Target, an archaeal class I SAM-dependent methyltransferase (possibly one domain of it): MDYDIIFNSYNSLHEEEQLKKLDLISAFLKVNKSDKLLDIGSGTGISTDFFDCFSVGIDPSFNMLRLSKGYRINAFAESLPFKDNSFDIILALTSIHNFNNVDLAIEEIKRISKTNSKIVITLLKKSPKFSSIKKKLLSNFKFKTLEEERDVIFYKI

Starting nanobody, numbered sequentially along the chain: EVQLQESGGGLVQAGGSLRLSCAASGSDFSLLMFGWYRQAPGKQREVVAVISLSGYTAYVDSVKGRFTISRDNAKNTVYLQMNSLKPEDTAVYYCNVNEFRGSGGEEWGKGTLVTVSS

The predicted pose of the binder on its target:
């Protein structure tokens, strides 16, 4: 645990919001050091580097990835550059409303997820796409939900 | 090492209120994250509410607006205020604690029964 990294990141309003969600998710998401984690829409990498395990972040934006450190891949969620059944944990925090094709992204998430994978996807309640994406998520996964201030958290753990 | 003591369960009529308490000892409370879970007869245990280190909260949809999770770091205690109770809220309620960032160190309380009569 590195309090200095977390503390230094809290001065950004965008990073503060992401850290609040991660802080909350960590209260129910158990992560083992041997887990492999994929962070879809990783941005600057705050969410990718938060948990103590091997992690990979993907984002279609070169500019966002240039600001991040660690294992990062420039890719779209609709075509993930990974083998089937590669990841134990999938995160997509406040990113799915920006995907070009949610149906294809869901197919890719299913493909690269291990059989007993843990999946946490958050969706901004005020997104114009909220209802359509919620319907797609619930029809494709046996998600449970938790509601926090800005997002609904869809999870399978 | 963390020990949890739940209290506050009991029998209440529909529309009533109860306040559950979970006292934690044996570790630095400020580094612990908490949740309330419940298990109704014949059902899987489910998350009811969670509270982070900084006090950020989330709730299952069926209790939103009726239940409030809170923590009092001075008393090393987490609460679940349950208002407008429904028979569907009948369950054994469990306090759960995790270390920061979800890296092991999980503990469960023994549970406290809440029965909501119609």
């Amino acid at each position: 645990m590195d309090y200095d990294i977390i503390f230094n990141s809290y001065n950004s309003l965008h990073e503060e919001e992401q850290l609040k969600k991660l802080d909350l998710i960590s209260a129910f998401l158990k992560v083992n050091k041997s887990d492999k984690l994929l962070d879809i829409g990783s941005g600057t990498g705050i969410s990718t580097d938060f948990f103590d395990c091997f992690s990979v972040g993907i984002d279609p934006s070169f500019n966002m990835l240039r600001l991040s450190k660690g294992y990062r891949i420039n890719a779209f969620a609709e075509s993930l550059p990974f083998k089937d059944n590669s990841f134990d944990i999938i995160l997509a925090l406040t990113s799915i409303h920006n995907f070009n094709n949610v149906d294809l992204a869901i197919e890719e998430i299913k493909r690269i997820s291990k059989t007993n994978s843990k999946i946490v996807i958050t969706l901004l309640k005020k997104s114009p796409k909220f209802s359509s994406i919620k319907k797609k998520l619930l029809s494709n996964f046996k998600f449970k939900t938790l509601e926090e201030e800005r997002d609904v958290i869809f999870y399978k753990i | 090492e963390v020990q949890l003591q739940e209290s506050g369960g009991g029998l209440v009529q529909a529309g009533g209120s109860l306040r559950l308490s979970c006292a934690a000892s044996g570790s630095d409370f400020s580094l612990l994250m908490f949740g309330w879970y419940r298990q109704a007869p014949g059902k899987q245990r489910e998350v009811v509410a969670v509270i982070s280190l900084s006090g950020y909260t989330a709730y299952v949809d069926s209790v939103k607006g009726r239940f409030t999770i809170s923590r009092d770091n001075a008393k090393n205690t987490v609460y679940l205020q349950m208002n407008s109770l429904k028979p569907e809220d009948t369950a054994v309620y469990y306090c759960n604690v995790n270390e920061f960032r979800g890296s092991g160190g999980e503990e469960w309380g023994k549970g406290t029964l809440v029965t909501v009569s119609s």

The site spanned the target helix from Lys20 to Phe28, the region around Phe50, and a strand carrying Leu146 and Glu147. The binder's CDR1 and CDR2 lay against the helix, CDR2 and framework residues met the strand, and CDR3 reached Ala27 and Phe50. All structures and binding effects described here were computed, and none was measured.

In round 1, L53R was predicted to favor complex formation relative to the starting design. Leu53 in CDR2 had only grazed target Asp23, whereas arginine formed a salt bridge with it. The charge pairing apparently outweighed the loss of binder Ser54's hydrogen bond to Asp23 and Val50's contact with target Phe28. This variant became the parent sequence.

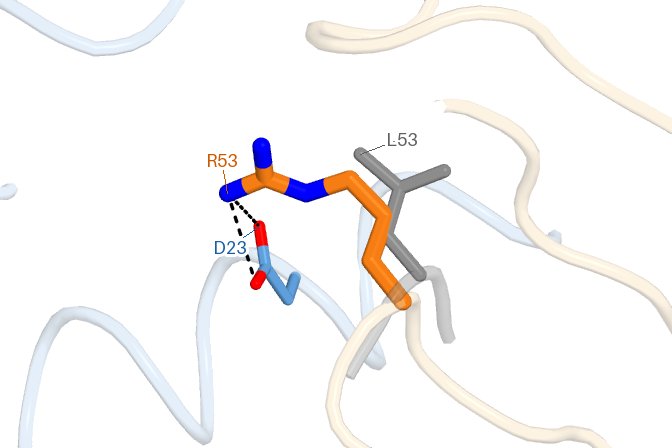
L53R beside target Asp23, with the old side chain gray, the new one orange and target residues blue. Only one of the repeated predictions is pictured each time, with dashes for its possible hydrogen bonds; a bond that most other predictions lack is treated as absent in the text.

In round 2, the R53I+G102D variant was set against the parent sequence, and its predicted binding was inferior. Isoleucine could not keep the salt bridge to target Asp23, and Asp102 in CDR3 lost the backbone hydrogen bond that glycine had made with target Val31. Either loss could have contributed.

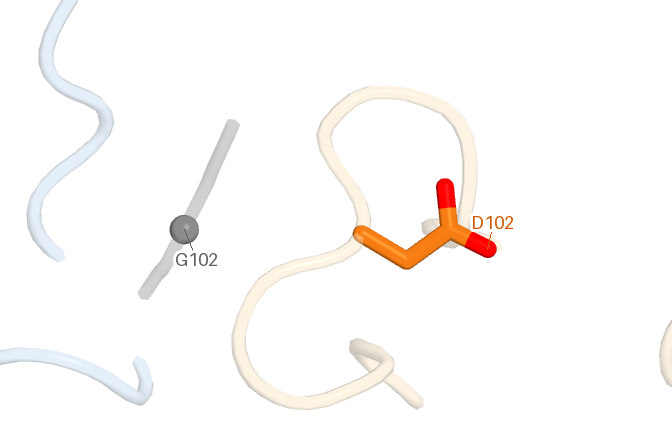
G102D, with the old binder laid onto the new pose and no target residue close enough to draw.

In round 3, N98I+R101E severely compromised predicted affinity. In the parent's CDR3, Asn98 had hydrogen-bonded to the backbone of target Ala27, and Arg101 had rested on target Phe50. The variant could not be placed reliably, so its contacts were unknown. Removing a hydrogen-bonding side chain and reversing a charge near target Asp52 were both plausible costs.

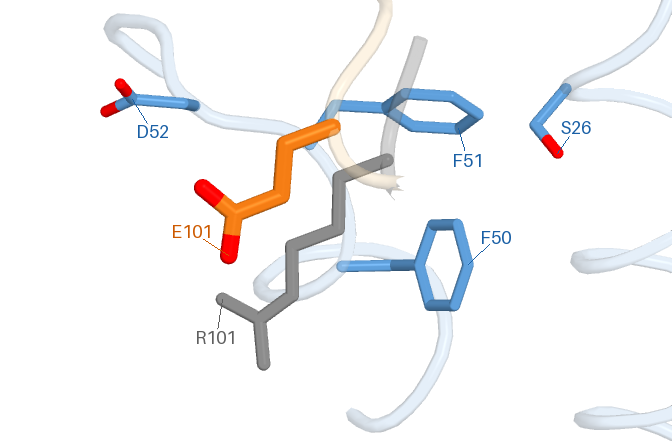
R101E with target Ser26, Phe50, Phe51 and Asp52.

With R53Y+G104E in round 4, the binder was expected to bind less avidly. Tyr53 lay against target Asp23 without a charge to pair with it, and Glu104 gave up glycine's marginal contact with target Lys30. Binder Ser52 and Phe100 also lost their packing on target Leu24 and Phe50, respectively.

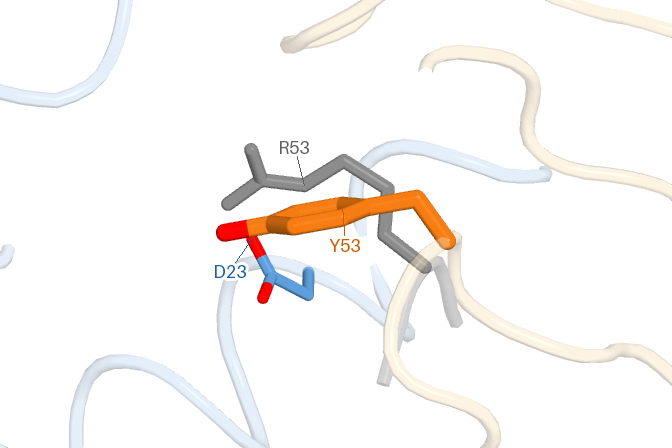
R53Y beside target Asp23.

In round 5, R53T+Y59E+F100I appeared to strongly disfavor complex formation in the model. Thr53 exchanged the salt bridge for hydrogen bonds to target Asp23, and Ile100 lost the aromatic contact with target Phe50. Glu59 kept the backbone pairing with target Glu147 but brought a like charge toward it. Binder Val50 gained contact with target Leu24, evidently too little to compensate.

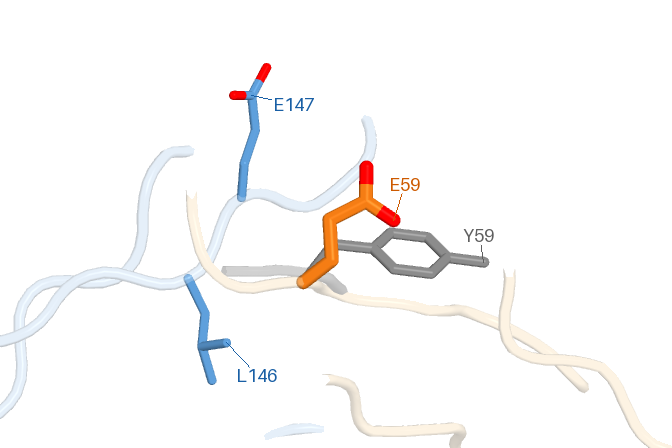
Y59E with target Leu146 and Glu147.

The V50S+R101Y+G102M variant of round 6 was computed to bind far more poorly than the parent sequence, and no dependable pose emerged. The replacements altered binder residues that had contacted target Ala27, Phe50 and Val31, respectively. Lost nonpolar packing at position 50 or a less flexible CDR3 may have mattered, but the effects could not be separated.

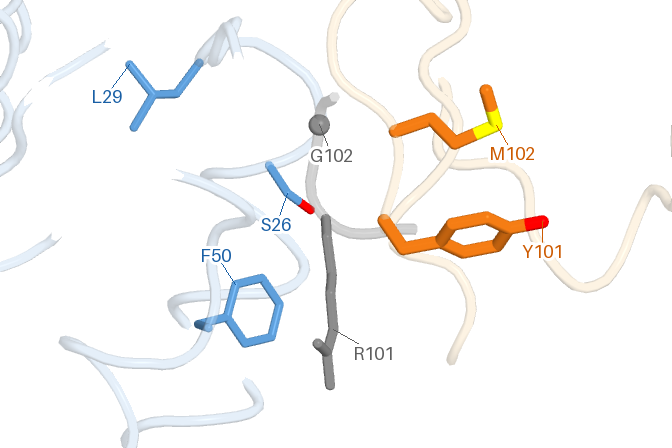
R101Y+G102M with target Ser26, Leu29 and Phe50.

In round 7, M33S+S54G boosted predicted affinity. In CDR1, Met33 had covered target Ser26 and Ala27, and the smaller serine retained only Ala27. Ser54 had no lasting contact in the parent, while Gly54 hydrogen-bonded to target Asp23 through its backbone. Glycine's conformational freedom may have let CDR2 settle against the helix, although it was not tested alone. The pair was carried forward as the new parent sequence.

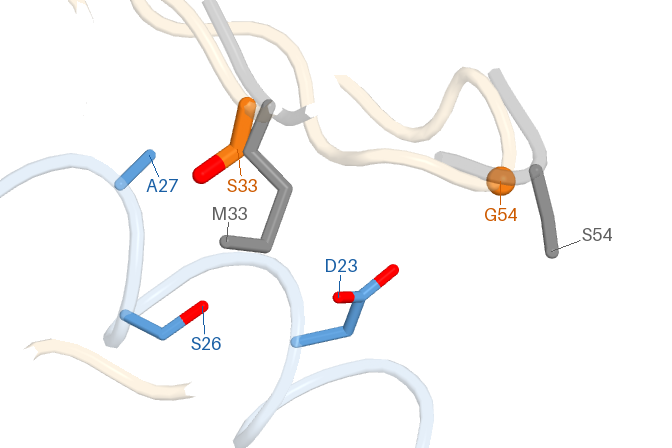
M33S+S54G with target Asp23, Ser26 and Ala27.

With A58V+G104V+G105P in round 8, the binder was expected to bind much less avidly, and its position on the target was uncertain. Ala58 in CDR2 had fitted against target Leu24 and Glu148, where a branched side chain may have lacked room. The two glycines had made little contact, but valine and proline would restrict the shapes available to CDR3.

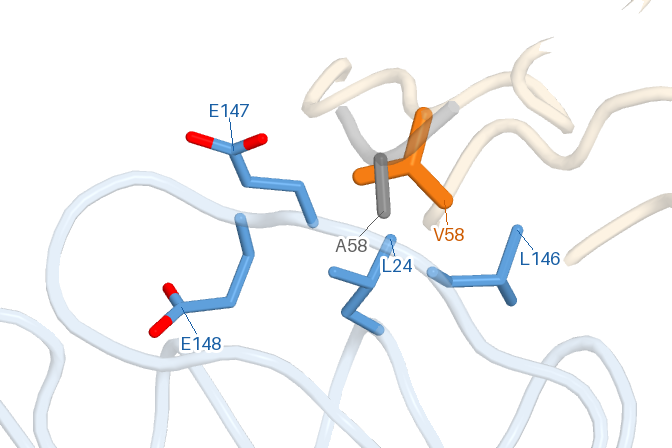
A58V with target Leu24, Leu146, Glu147 and Glu148.

In round 9, V50W+Y59F+N98L was predicted to disfavor complex formation markedly, again without a reliable pose. Binder Val50 had sat against target Leu24 and Ala27, a space possibly too tight for tryptophan. Leu98 could not reproduce asparagine's hydrogen bond to the Ala27 backbone. Position 59 had bound target Glu147 through its backbone, which phenylalanine could in principle still do.

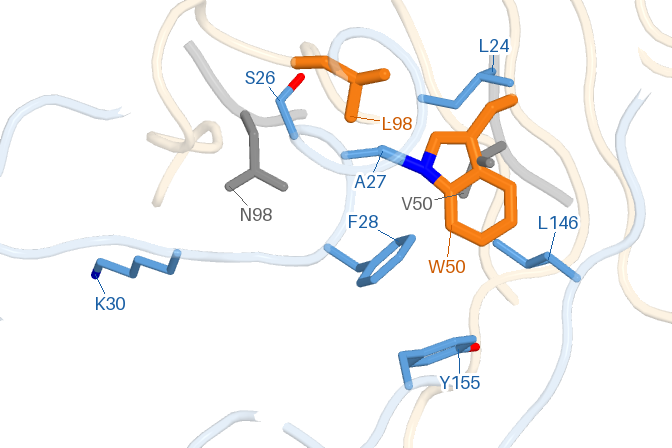
V50W+N98L with target Leu24, Ala27, Phe28, Lys30 and Leu146 among the surrounding residues.

The S33Y+R53I+N98R variant of round 10 was compared with the parent sequence, and its predicted binding was superior. Where Ser33 had reached only target Ala27, tyrosine covered Asp23, Ser26 and Ala27 and hydrogen-bonded to Asp23. Ile53 gave up the salt bridge and met target Tyr3 instead. Arg98 traded the hydrogen bond to Ala27 for broader packing across target Ala27, Phe28 and Lys30.

Elsewhere, binder Tyr56 gained contact with Asp23, and Arg101 shifted its packing from target Phe50 to Asp52, while the Ser52–Leu24 and Gly102–Val31 binder–target contacts disappeared. R53I had been part of a setback in round 2, so its effect may have depended on its neighbors, perhaps on Tyr33 now engaging Asp23. All three replacements entered the parent sequence.

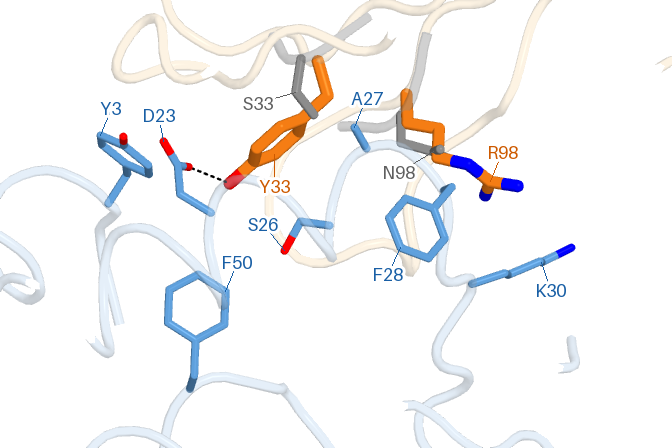
S33Y+N98R with target Tyr3, Asp23, Ser26, Ala27, Phe28, Lys30 and Phe50.

In round 11, I53L+Y59I compromised predicted affinity. Leu53 lost the contact with target Tyr3 and made a backbone hydrogen bond to Asp23, while Ile59 preserved the backbone pairing with target Glu147. Binder Tyr56 lost contact with Asp23, and Arg101 moved back to Phe50. New packing on target Leu24 and Leu146 did not make up the difference, suggesting that side-chain shape mattered at one or both positions.

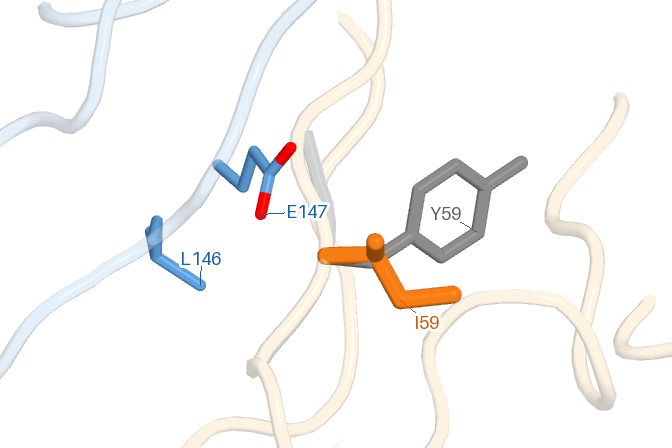
Y59I with target Leu146 and Glu147.

With G102D+G105Q in round 12, the binder was expected to bind about as before. Neither CDR3 position held a lasting target contact before or after replacement, which probably explained the tolerance. Unlike in round 2, Gly102 had no bond to target Val31 to lose. The parent sequence was retained.

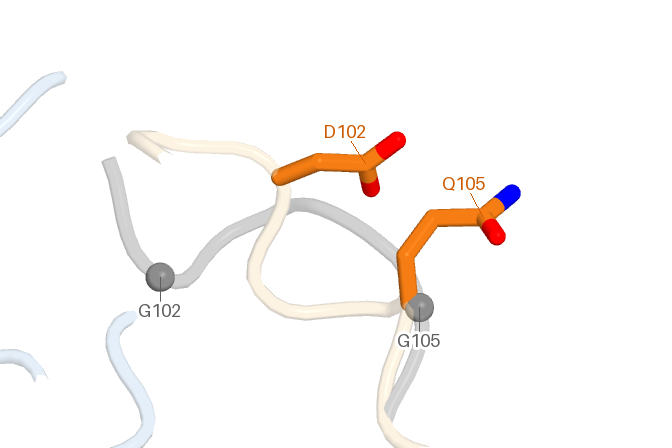
G102D+G105Q, with the old binder laid onto the new pose and no target residue close enough to draw.

In round 13, Y33L+F34R was predicted to disfavor complex formation. Leu33 lost all of tyrosine's contacts with the target helix. Phe34 had scarcely reached target Ala27, whereas Arg34 packed there, formed a salt bridge with Asp23 and hydrogen-bonded to Ser26. These gains suggested that new polar bonds could not substitute for the ring at position 33, though placing a charge at the normally inward-facing position 34 may also have been costly.

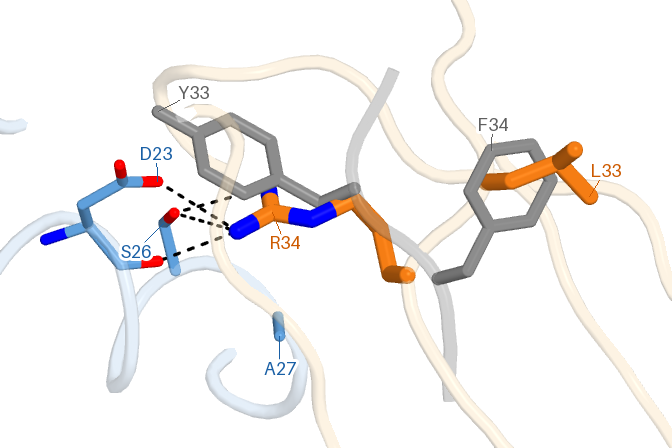
Y33L+F34R with target Asp23, Ser26 and Ala27, the old binder laid onto the new pose.

The I53A+Y56K variant of round 14 showed far inferior computed binding. Ala53 no longer reached target Tyr3. Tyr56 in CDR2 had spread across target Lys20, Asp23 and Leu24, while lysine kept only Lys20 and formed a salt bridge with target Glu149. The new ion pair apparently could not repay the lost packing.

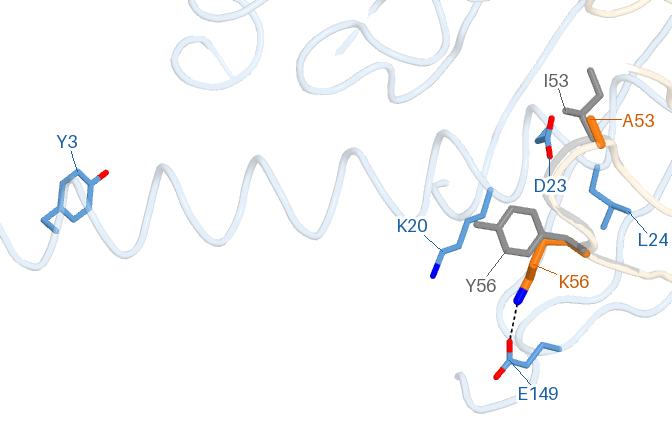
I53A+Y56K with target Tyr3, Lys20, Asp23, Leu24 and Glu149.

In round 15, I53V+A58M+F100Y sharply reduced predicted affinity and left no trustworthy pose. Valine shortened the side chain that had met target Tyr3, and methionine added bulk beside target Glu148. Tyr100 introduced a hydroxyl where phenylalanine had nestled among target Tyr3, Ile6 and Phe50. Any of these could have disturbed the fit.

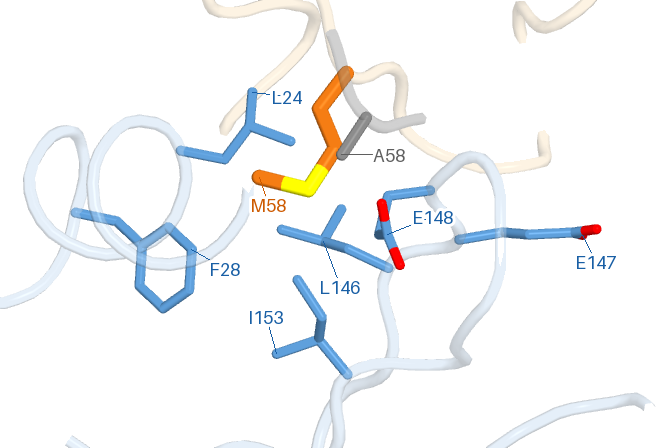
A58M with target Leu24, Phe28, Leu146, Glu147, Glu148 and Ile153.

The best design overall came from round 10 and differed from the start by M33Y+L53I+S54G+N98R. Its predicted binding was far better than the starting nanobody's, and its interface was modelled with confidence.

Final sequence: EVQLQESGGGLVQAGGSLRLSCAASGSDFSLLYFGWYRQAPGKQREVVAVISIGGYTAYVDSVKGRFTISRDNAKNTVYLQMNSLKPEDTAVYYCNVREFRGSGGEEWGKGTLVTVSS

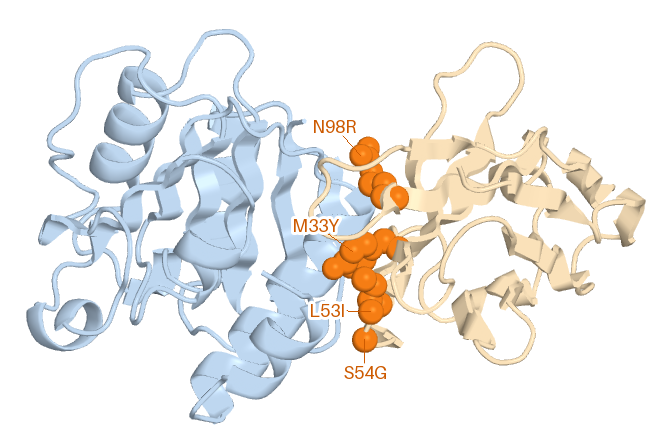
The final complex, with the target pale blue, the binder pale orange and side chains that differ from the start as orange spheres.

Overall, the predictions favored broad coverage of the target helix around Asp23 and Ala27. Binder tyrosines at 33 and 56 supplied much of it, and Tyr33, Ser52 and the Gly54 backbone hydrogen-bonded to Asp23. Arg53 had helped through a salt bridge, but the best design used isoleucine against target Tyr3. In CDR3, the favored residues were a long arginine at 98 across target Ala27, Phe28 and Lys30, phenylalanine at 100 against Tyr3, Ile6 and Phe50, and arginine at 101 near Phe50 and Asp52. Compact nonpolar residues suited binder positions 50 and 58, while Val47, the Tyr59 backbone and Lys64 held the target strand at Leu146 and Glu147.

The predictions argued against trading the interface aromatics for aliphatic or charged residues, enlarging positions 50 or 58, placing branched aliphatic residues at 98, or replacing Arg101. Positions 102 and 105 accepted polar residues in the best design. Because most replacements were tested in combination, these preferences remain inferences about individual positions.